# Tuning a nanobody against a four-helix bundle

The target is a four-helix bundle protein from Deltaproteobacteria bacterium RBG_16_71_12.

Target sequence: MHHDDTRIYTKSLDLLSLCGDVIERMPPAYAFLSDQLRRASSSVTLNFSEGCGRTSKADRARFFMMARGSAKEVAAILDVGHRFRIVRDDERERGRDLCDHLAAMLYRFH

Starting nanobody, numbered sequentially along the chain: QVQLVESGGGLVQAGGSLRLSCAASGSFSPISVFGWYRQAPGKQRELVATIFSTGSTNYADSVKGRFTISRDNAKNTVYLQMNSLKPEDTAVYYCRHIRIIRFGLFLYWGQGTQVTVSS

Predicted complex (target, then binder):
């Protein structure tokens, strides 16, 4: 795995860890949101990994842009959760920073 | 389908050391995160250290330089080496594992192991 690949991959796992903490504190009434967060956060890592395994430049770009889209979705979910007061200020801030950094790296790397 | 069993807790004098172990049973996902959390009486559970499948690690500021997280993939075991222990490190320590299966995110916890640091 290239140095940049390891950086992006590790950042996606850091995001996954944060999202896990958020998910576990969500009340059952917000299961719709926690389910979306589970799918979006795992999709960042899985789409990036899929892209890394592709030899076609077009295929790699497609999966990296899907990973980027998933990172933007995570950011939106954290914003919604913050508005519902079930995501803390520090979690939203850190989560958005991770998502913004991932989105920028995935764009450059595609 | 994943069980986590912590061990290595106990009573220790301030300045001492302990090594916690977290044995994982079941299959590992190649995409995984292990972490150590702790919960002191009357406080919220807090993150102590994380180790990623890439080998990279993160630490809470309160434990940097004193604690080291590591893993032994052959034994499916994650360790927390705790040096220069302080009374404020007294807590129940929990191992947590996160794995991804087919865009599913699964969270697993151990039962916890007590660490008590006497002054």
């Amino acid at each position: 795995m290239h140095h940049d690949d390891t950086r992006i991959y590790t950042k996606s796992l850091d995001l996954l860890s944060l999202c896990g903490d958020v998910i576990e504190r969500m009340p059952p009434a917000y299961a719709f949101l926690s389910d979306q967060l589970r799918r979006a956060s795992s999709s960042v890592t899985l789409n990036f990994s899929e892209g890394c395994g592709r030899t076609s430049k077009a295929d790699r770009a497609r999966f990296f842009m899907m990973a980027r889209g998933s990172a933007k979705e995570v950011a939106a979910i954290l914003d919604v959760g913050h508005r519902f007061r079930i995501v803390r200020d520090d979690e939203r801030e850190r989560g958005r920073d991770l998502c913004d950094h991932l989105a920028a790296m995935l764009y450059r790397f595609h | 389908q994943v069980q986590l069993v912590e061990s290595g807790g106990g009573l220790v004098q301030a300045g001492g050391s302990l090594r916690l172990s977290c044995a994982a049973s079941g299959s590992f996902s190649p995409i995984s995160v292990f972490g150590w959390y702790r919960q002191a009486p009357g406080k919220q559970r807090e993150l102590v250290a994380t180790i990623f499948s890439t080998g990279s690690t993160n630490y809470a500021d309160s434990v940097k330089g004193r604690f080291t997280i590591s893993r032994d993939n052959a034994k499916n075991t994650v360790y927390l080496q705790m040096n220069s222990l302080k009374p404020e490190d007294t807590a129940v320590y929990y191992c947590r594992h996160i794995r991804i299966i087919r865009f599913g995110l699964f969270l697993y916890w151990g039962q916890g192991t007590q660490v008590t640091v006497s002054s």

All structures and binding effects here are predictions from modelled interfaces, not measurements.

## Candidate 1: S32→G/T50→S/F52→L/L105→V

The binder's S32 grazes target L13, while T50 has no steady partner. Its F52 rests on target T10, L13 and D14, and its L105 lies against L16 and R38, with a backbone hydrogen bond to R38.

With these mutations, affinity will probably stay put, so the starting design remains the incumbent, our best so far. Binder L52 no longer packs against target D14, and I31 loses T45, but V105 adds S42, which also gains a backbone hydrogen bond with binder G104. Gains and losses may cancel.

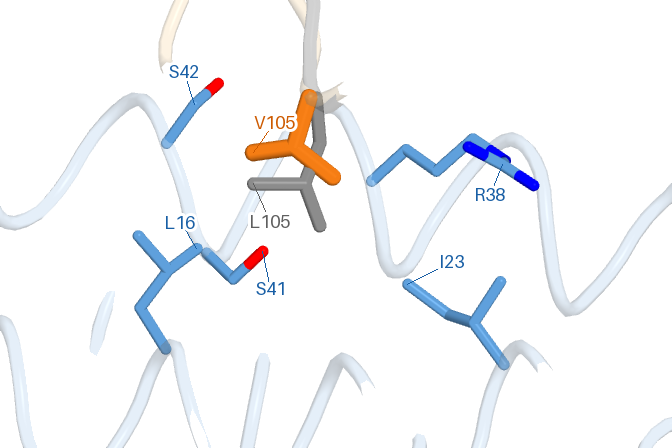
L105→V beside target L16, R38 and S42, with the old side chain gray, the new one orange and target residues blue. Here and below, any dashes link polar atoms that lie close in one sampled model; a bond that most other predictions lack is treated as absent in the text.

## Candidate 2: I31→H

Binder I31, in CDR1, leans on target T45. The predicted comparison comes out in favor of histidine, and this becomes the incumbent.

H31 keeps T45 and also packs against and hydrogen-bonds to target Y9, as the neighboring binder P30 gains a backbone hydrogen bond to Y9. A polar ring probably suits tyrosine, offering both a flat surface and a bonding partner that isoleucine lacks.

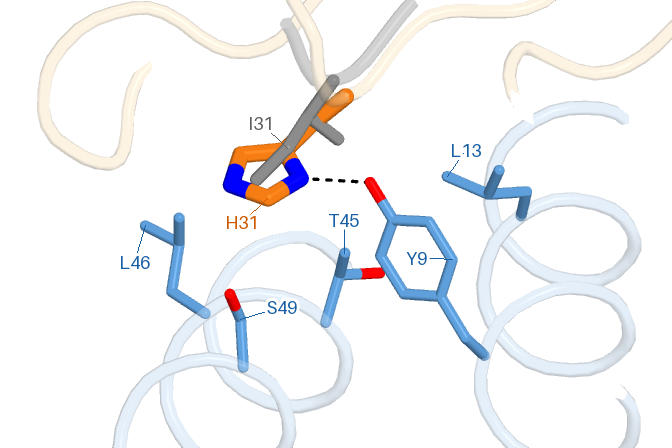
I31→H near target Y9, T45 and L46.

## Candidate 3: N58→H

In CDR2, binder N58 only brushes target D14. Introducing histidine sharply lowers predicted affinity, and the mutation is dropped.

H58 has no steady target contact. Losing so faint a touch does not explain so large a fall.

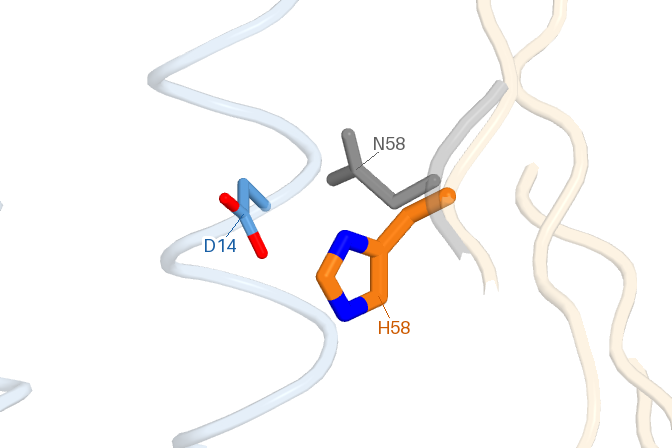
N58→H with target D14.

## Candidate 4: R96→V

Binder R96, in CDR3, forms salt bridges with target D21 and E24. Relative to the incumbent, valine greatly weakens the modelled association and is discarded.

The variant has no reliable predicted pose. Short and uncharged, valine cannot pair with those carboxylates, which suggests the salt bridges help anchor the binder.

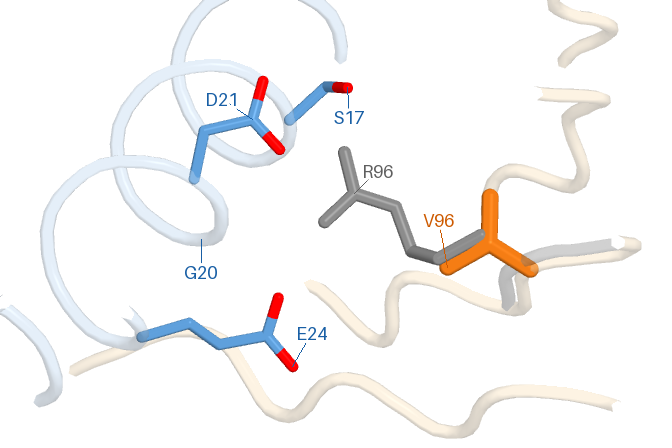
R96→V laid onto the earlier pose, near target S17, D21 and E24.

## Candidate 5: G104→R

Binder G104, also in CDR3, has no steady target contact in the incumbent. With arginine here, affinity will probably increase, and the mutation is kept.

R104 forms a salt bridge with target D35 and a backbone hydrogen bond to S42. Binder L105 gains a backbone-to-backbone hydrogen bond with target R38, though I98 slips off S17. The new charge sits close to the target's positive R38 and R39, but reaching D35 appears to outweigh that repulsion.

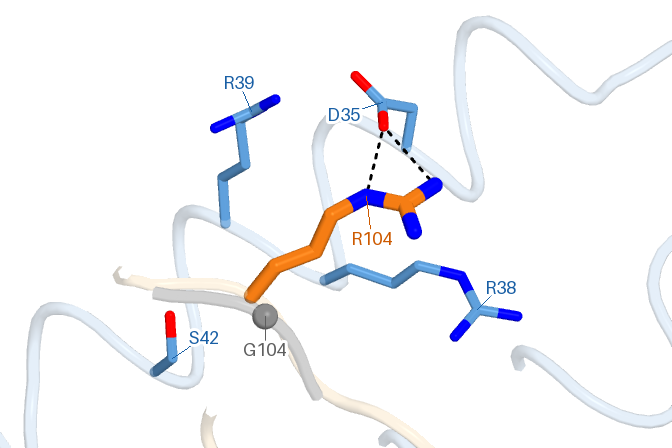
G104→R among target D35, R38, R39 and S42.

## Candidate 6: F106→A

The ring position F106 in the binder's CDR3 makes only glancing contact with target R38. Alanine beats the incumbent in the prediction and is carried forward.

A106 is just as marginal a contact, but its neighbors gain: binder I98 packs against target L16 and S17, and L105 against C19. Removing a bulky, little-used ring may let the loop settle closer to the helices.

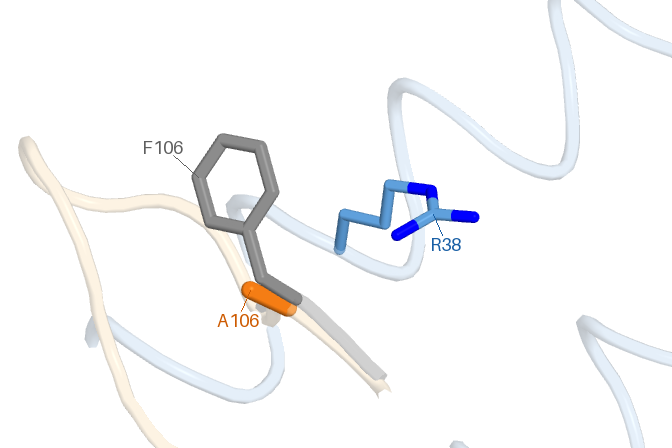
F106→A beside target R38.

## Candidate 7: P30→S

Binder P30 now only skims target Y9. Introducing serine leaves predicted affinity about level, and the incumbent stays.

S30 skims Y9 in the same way, so proline's rigidity seems unnecessary at this edge of the interface.

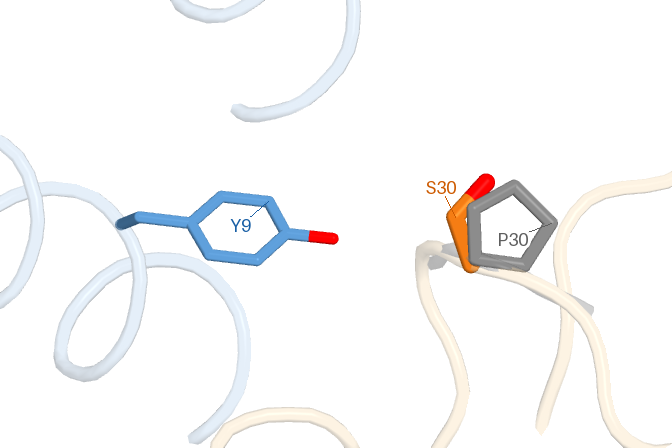
P30→S next to target Y9.

## Candidate 8: F103→L

Binder F103, in CDR3, rests against target L46. Relative to the incumbent, leucine does little to alter the modelled association and is not adopted.

L103 only brushes target R38, R39, S42 and L46, while binder R104 is no longer close to the like-charged R39. Either the ring's packing is worth little, or reduced repulsion offsets its loss.

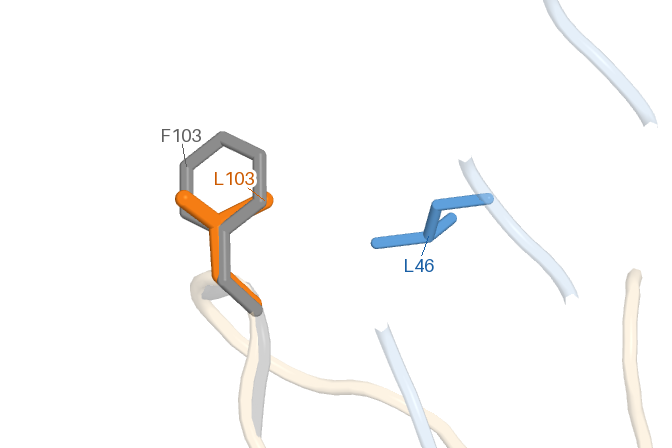
F103→L with target L46.

## Candidate 9: L107→S

Binder L107, late in CDR3, covers target G20, I23 and E24. With serine in its place, affinity will probably fall steeply, so leucine stays.

No dependable pose emerges. Glycine leaves an exposed patch of helix that a leucine can lie across, and serine is probably too small and polar to cover it or the adjacent I23.

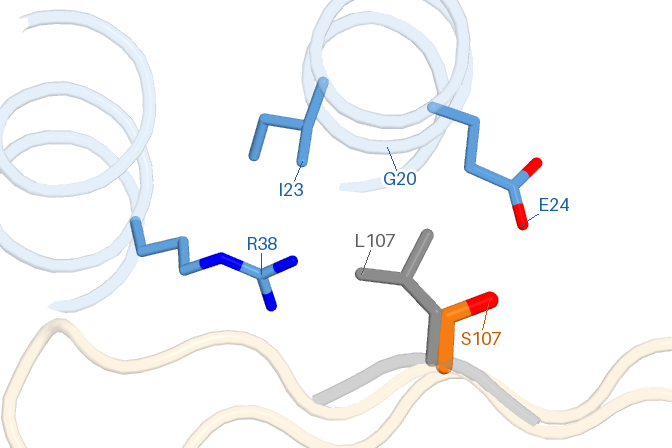
L107→S laid onto the earlier pose, near target G20, I23 and E24.

## Candidate 10: S53→N

In CDR2, binder S53 lightly touches target Y9 and L13. The predicted comparison with asparagine is roughly a tie, leaving the incumbent in place.

N53 hydrogen-bonds to Y9, but binder I98 loses its packing against target L16. An exposed hydrogen bond must compete with water, so its small benefit may be easily offset.

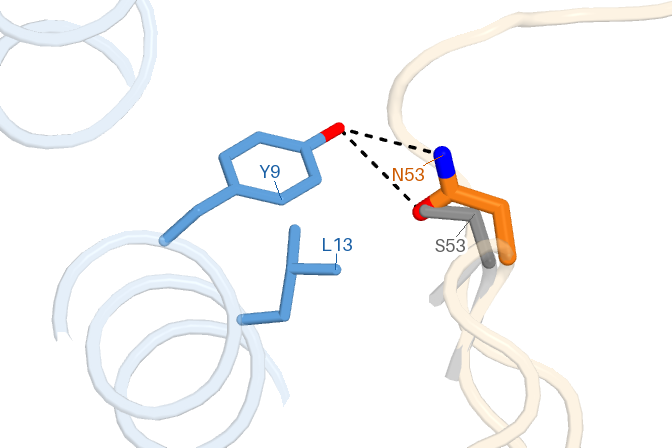
S53→N beside target Y9 and L13.

## Candidate 11: T50→W

Binder T50, in CDR2, just reaches target S17. Introducing tryptophan lowers predicted affinity, and it is set aside.

For all its size, W50 only grazes target D14 and R94. Binder R96 gains a hydrogen bond to the target's G20 backbone and R104 is no longer near R38, so the contacts do not explain the loss. The ring may simply fit poorly in these polar surroundings.

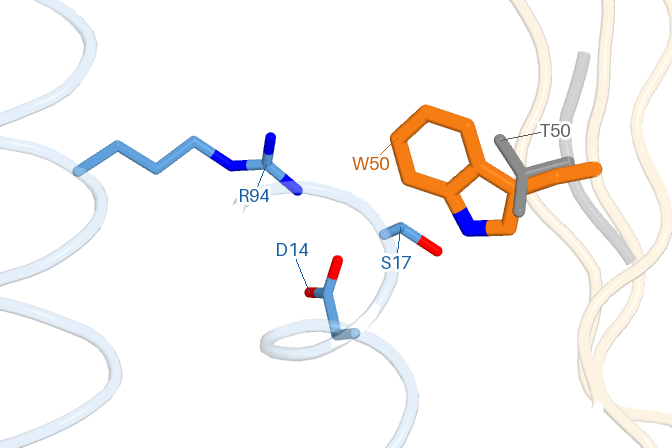
T50→W with target D14, S17 and R94.

## Candidate 12: P30→R/T54→N/N58→I/L107→T

Binder P30 and N58 sit lightly against target Y9 and D14, respectively. Binder T54 packs against Y9 and hydrogen-bonds to T10, while L107 covers G20, I23 and E24.

Relative to the incumbent, this set greatly weakens the modelled association and is rejected. The binder adopts a different pose: its I58 lies on target D5, T6, Y9 and F48, N54 hydrogen-bonds to the S49 backbone, and R30 and T107 have no steady partners. Positions 58 and 107 were each sensitive alone, making both plausible culprits.

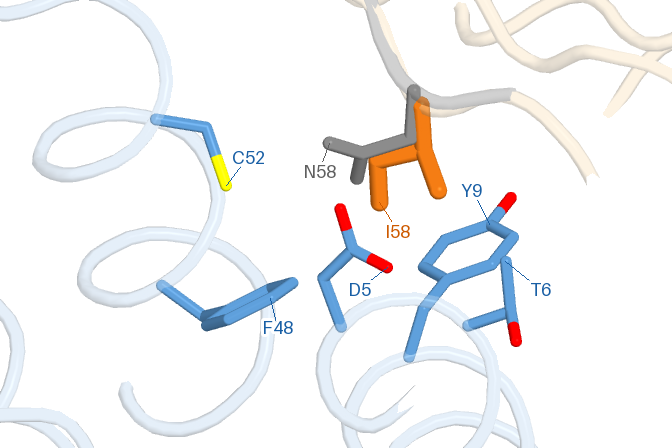
N58→I near target D5, T6, Y9 and F48, with the old binder laid onto the new pose.

## Candidate 13: T54→I/R96→S/F103→W/L105→F

Binder T54 engages target Y9 and T10, R96 pairs with D21, and F103 rests on L46. Binder L105 packs against L16, C19 and R38, with backbone hydrogen bonds to R38 and S42.

With these changes, affinity will probably drop a long way, and the incumbent holds. There is no trustworthy pose. Losing R96 could be enough, as candidate 4 suggests, so the larger aromatics cannot be judged separately.

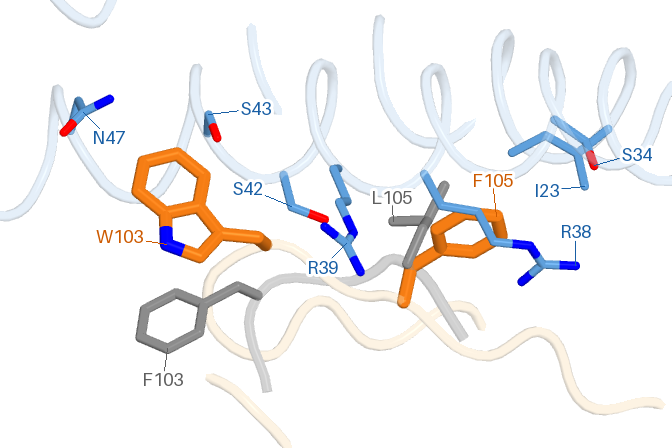
L105→F and F103→W laid onto the earlier pose, near target I23, R38, R39 and S42.

## Candidate 14: R104→L

Binder R104 pairs with target D35 and lies along R38, close to the positive charges of R38 and R39. Leucine comes out behind in the prediction, so arginine is retained.

L104 packs against R39 and avoids the repulsion, but gives up the salt bridge. With both glycine and leucine trailing arginine, the charge pairing looks more valuable than bulk alone.

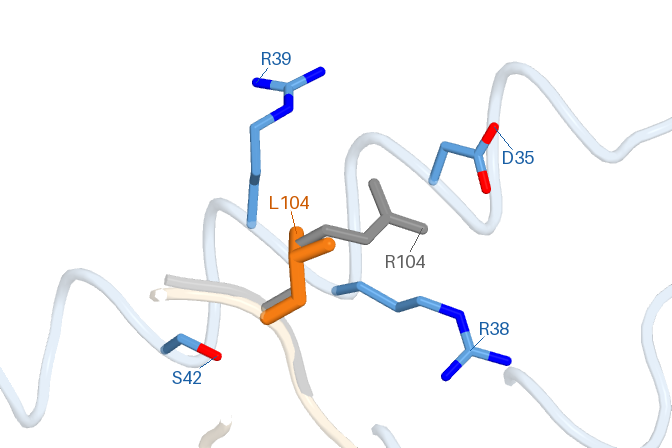
R104→L among target D35, R38, R39 and S42.

## Candidate 15: N58→I/F103→M/L105→I/L107→V

Binder N58 grazes target D14 and F103 meets L46. Binder L105 sits against L16, C19 and R38, and L107 against G20, I23 and E24.

Introducing these mutations lowers predicted affinity severely, and none is kept. The model finds no convincing pose. The CDR3 swaps all remain hydrophobic, but isoleucine and valine branch nearer the backbone than leucine, so shape may matter. The change at sensitive position 58 could equally be responsible.

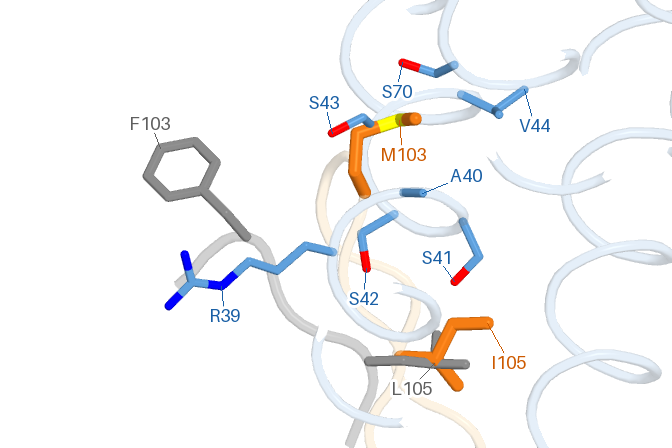
L105→I and F103→M laid onto the earlier pose, near target R39, S41, S42 and S43.

## Candidate 16: I98→L/F103→L/L105→N/L107→Y

These mutations all fall in CDR3, where binder I98 contacts target L16 and S17, and F103 contacts L46. The binder's L105 and L107 cover the stretch from L16 to E24, with L105 also holding R38.

Relative to the incumbent, the modelled association is far weaker, with no reliable pose, and the set is dropped. F103→L was neutral alone. Polar asparagine against target L16, or bulky tyrosine over G20, is a likelier cause, though neither is isolated.

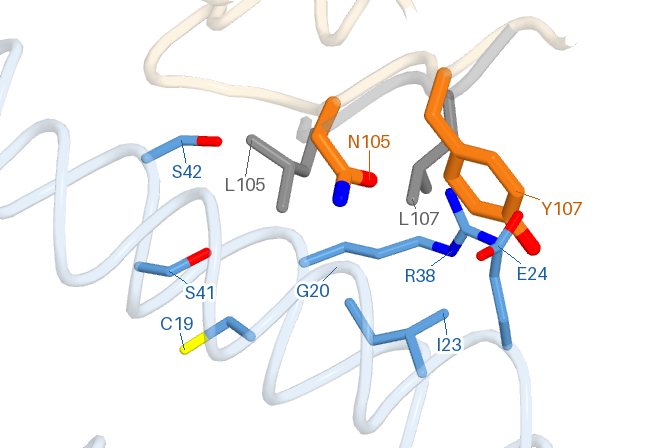
L105→N and L107→Y laid onto the earlier pose, near target C19, G20, I23, E24 and R38.

## Candidate 17: P30→R/T54→N/I98→V/F103→G

Binder P30 skims target Y9, and T54 packs against Y9 while hydrogen-bonding to T10. Binder I98 lies on L16 and S17, and F103 on L46.

With this combination, affinity will probably rise, and it becomes the incumbent. R30 and N54 preserve their predecessors' contacts, V98 keeps only L16, and G103 merely brushes its surroundings. Elsewhere, binder V33 gains target S17, while S53 and S56 hydrogen-bond to Y9 and T10, respectively. A trimmer CDR3 may let CDR2 seat better, but no single mutation can take the credit.

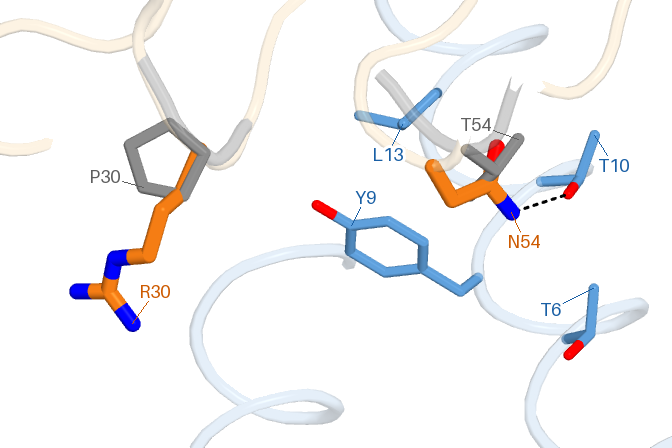
T54→N and P30→R near target T6, Y9, T10 and L13.

## What this target wants

Candidate 17 is the best design overall, predicted to bind far better than the start, with a confidently modelled interface. It carries P30→R/I31→H/T54→N/I98→V/F103→G/G104→R/F106→A.

Final sequence: QVQLVESGGGLVQAGGSLRLSCAASGSFSRHSVFGWYRQAPGKQRELVATIFSNGSTNYADSVKGRFTISRDNAKNTVYLQMNSLKPEDTAVYYCRHVRIIRGRLALYWGQGTQVTVSS

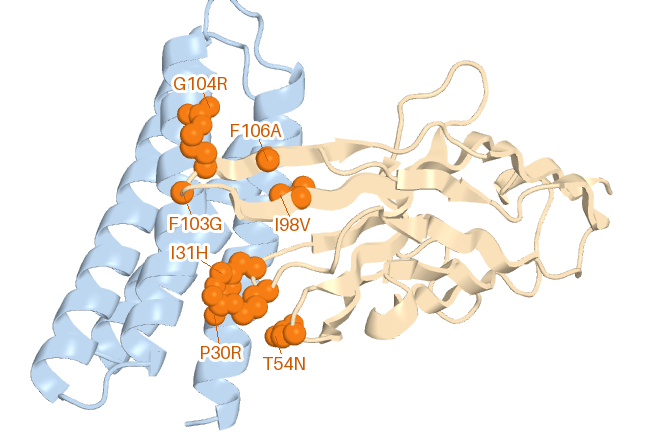
The final complex, with the target pale blue, the binder pale orange and side chains that differ from the start as orange spheres.

The predictions favor arginines facing the target's acidic residues: binder R96 for D21 and E24, and R104 for D35. The framework's Y37 and W109 add hydrogen bonds to D21 and E24, though neither was varied.

They also favor a hydrophobic center. Binder V98, I100 and L105 gather around target L16, V33 and F52 cover L13, and L107 lies over G20. Leucine looks especially important at 107, where every candidate with a replacement fared far worse. At target Y9 and T10, the preferred partners are polar: histidine at binder position 31, and small hydrogen-bonding side chains at 53, 54 and 56.

Bulk appears dispensable at binder positions 103 and 106, and position 30 is tolerant. The predictions argue against removing either arginine, shrinking L107, placing tryptophan at 50, or assuming that N58 is free to change because it makes so little contact.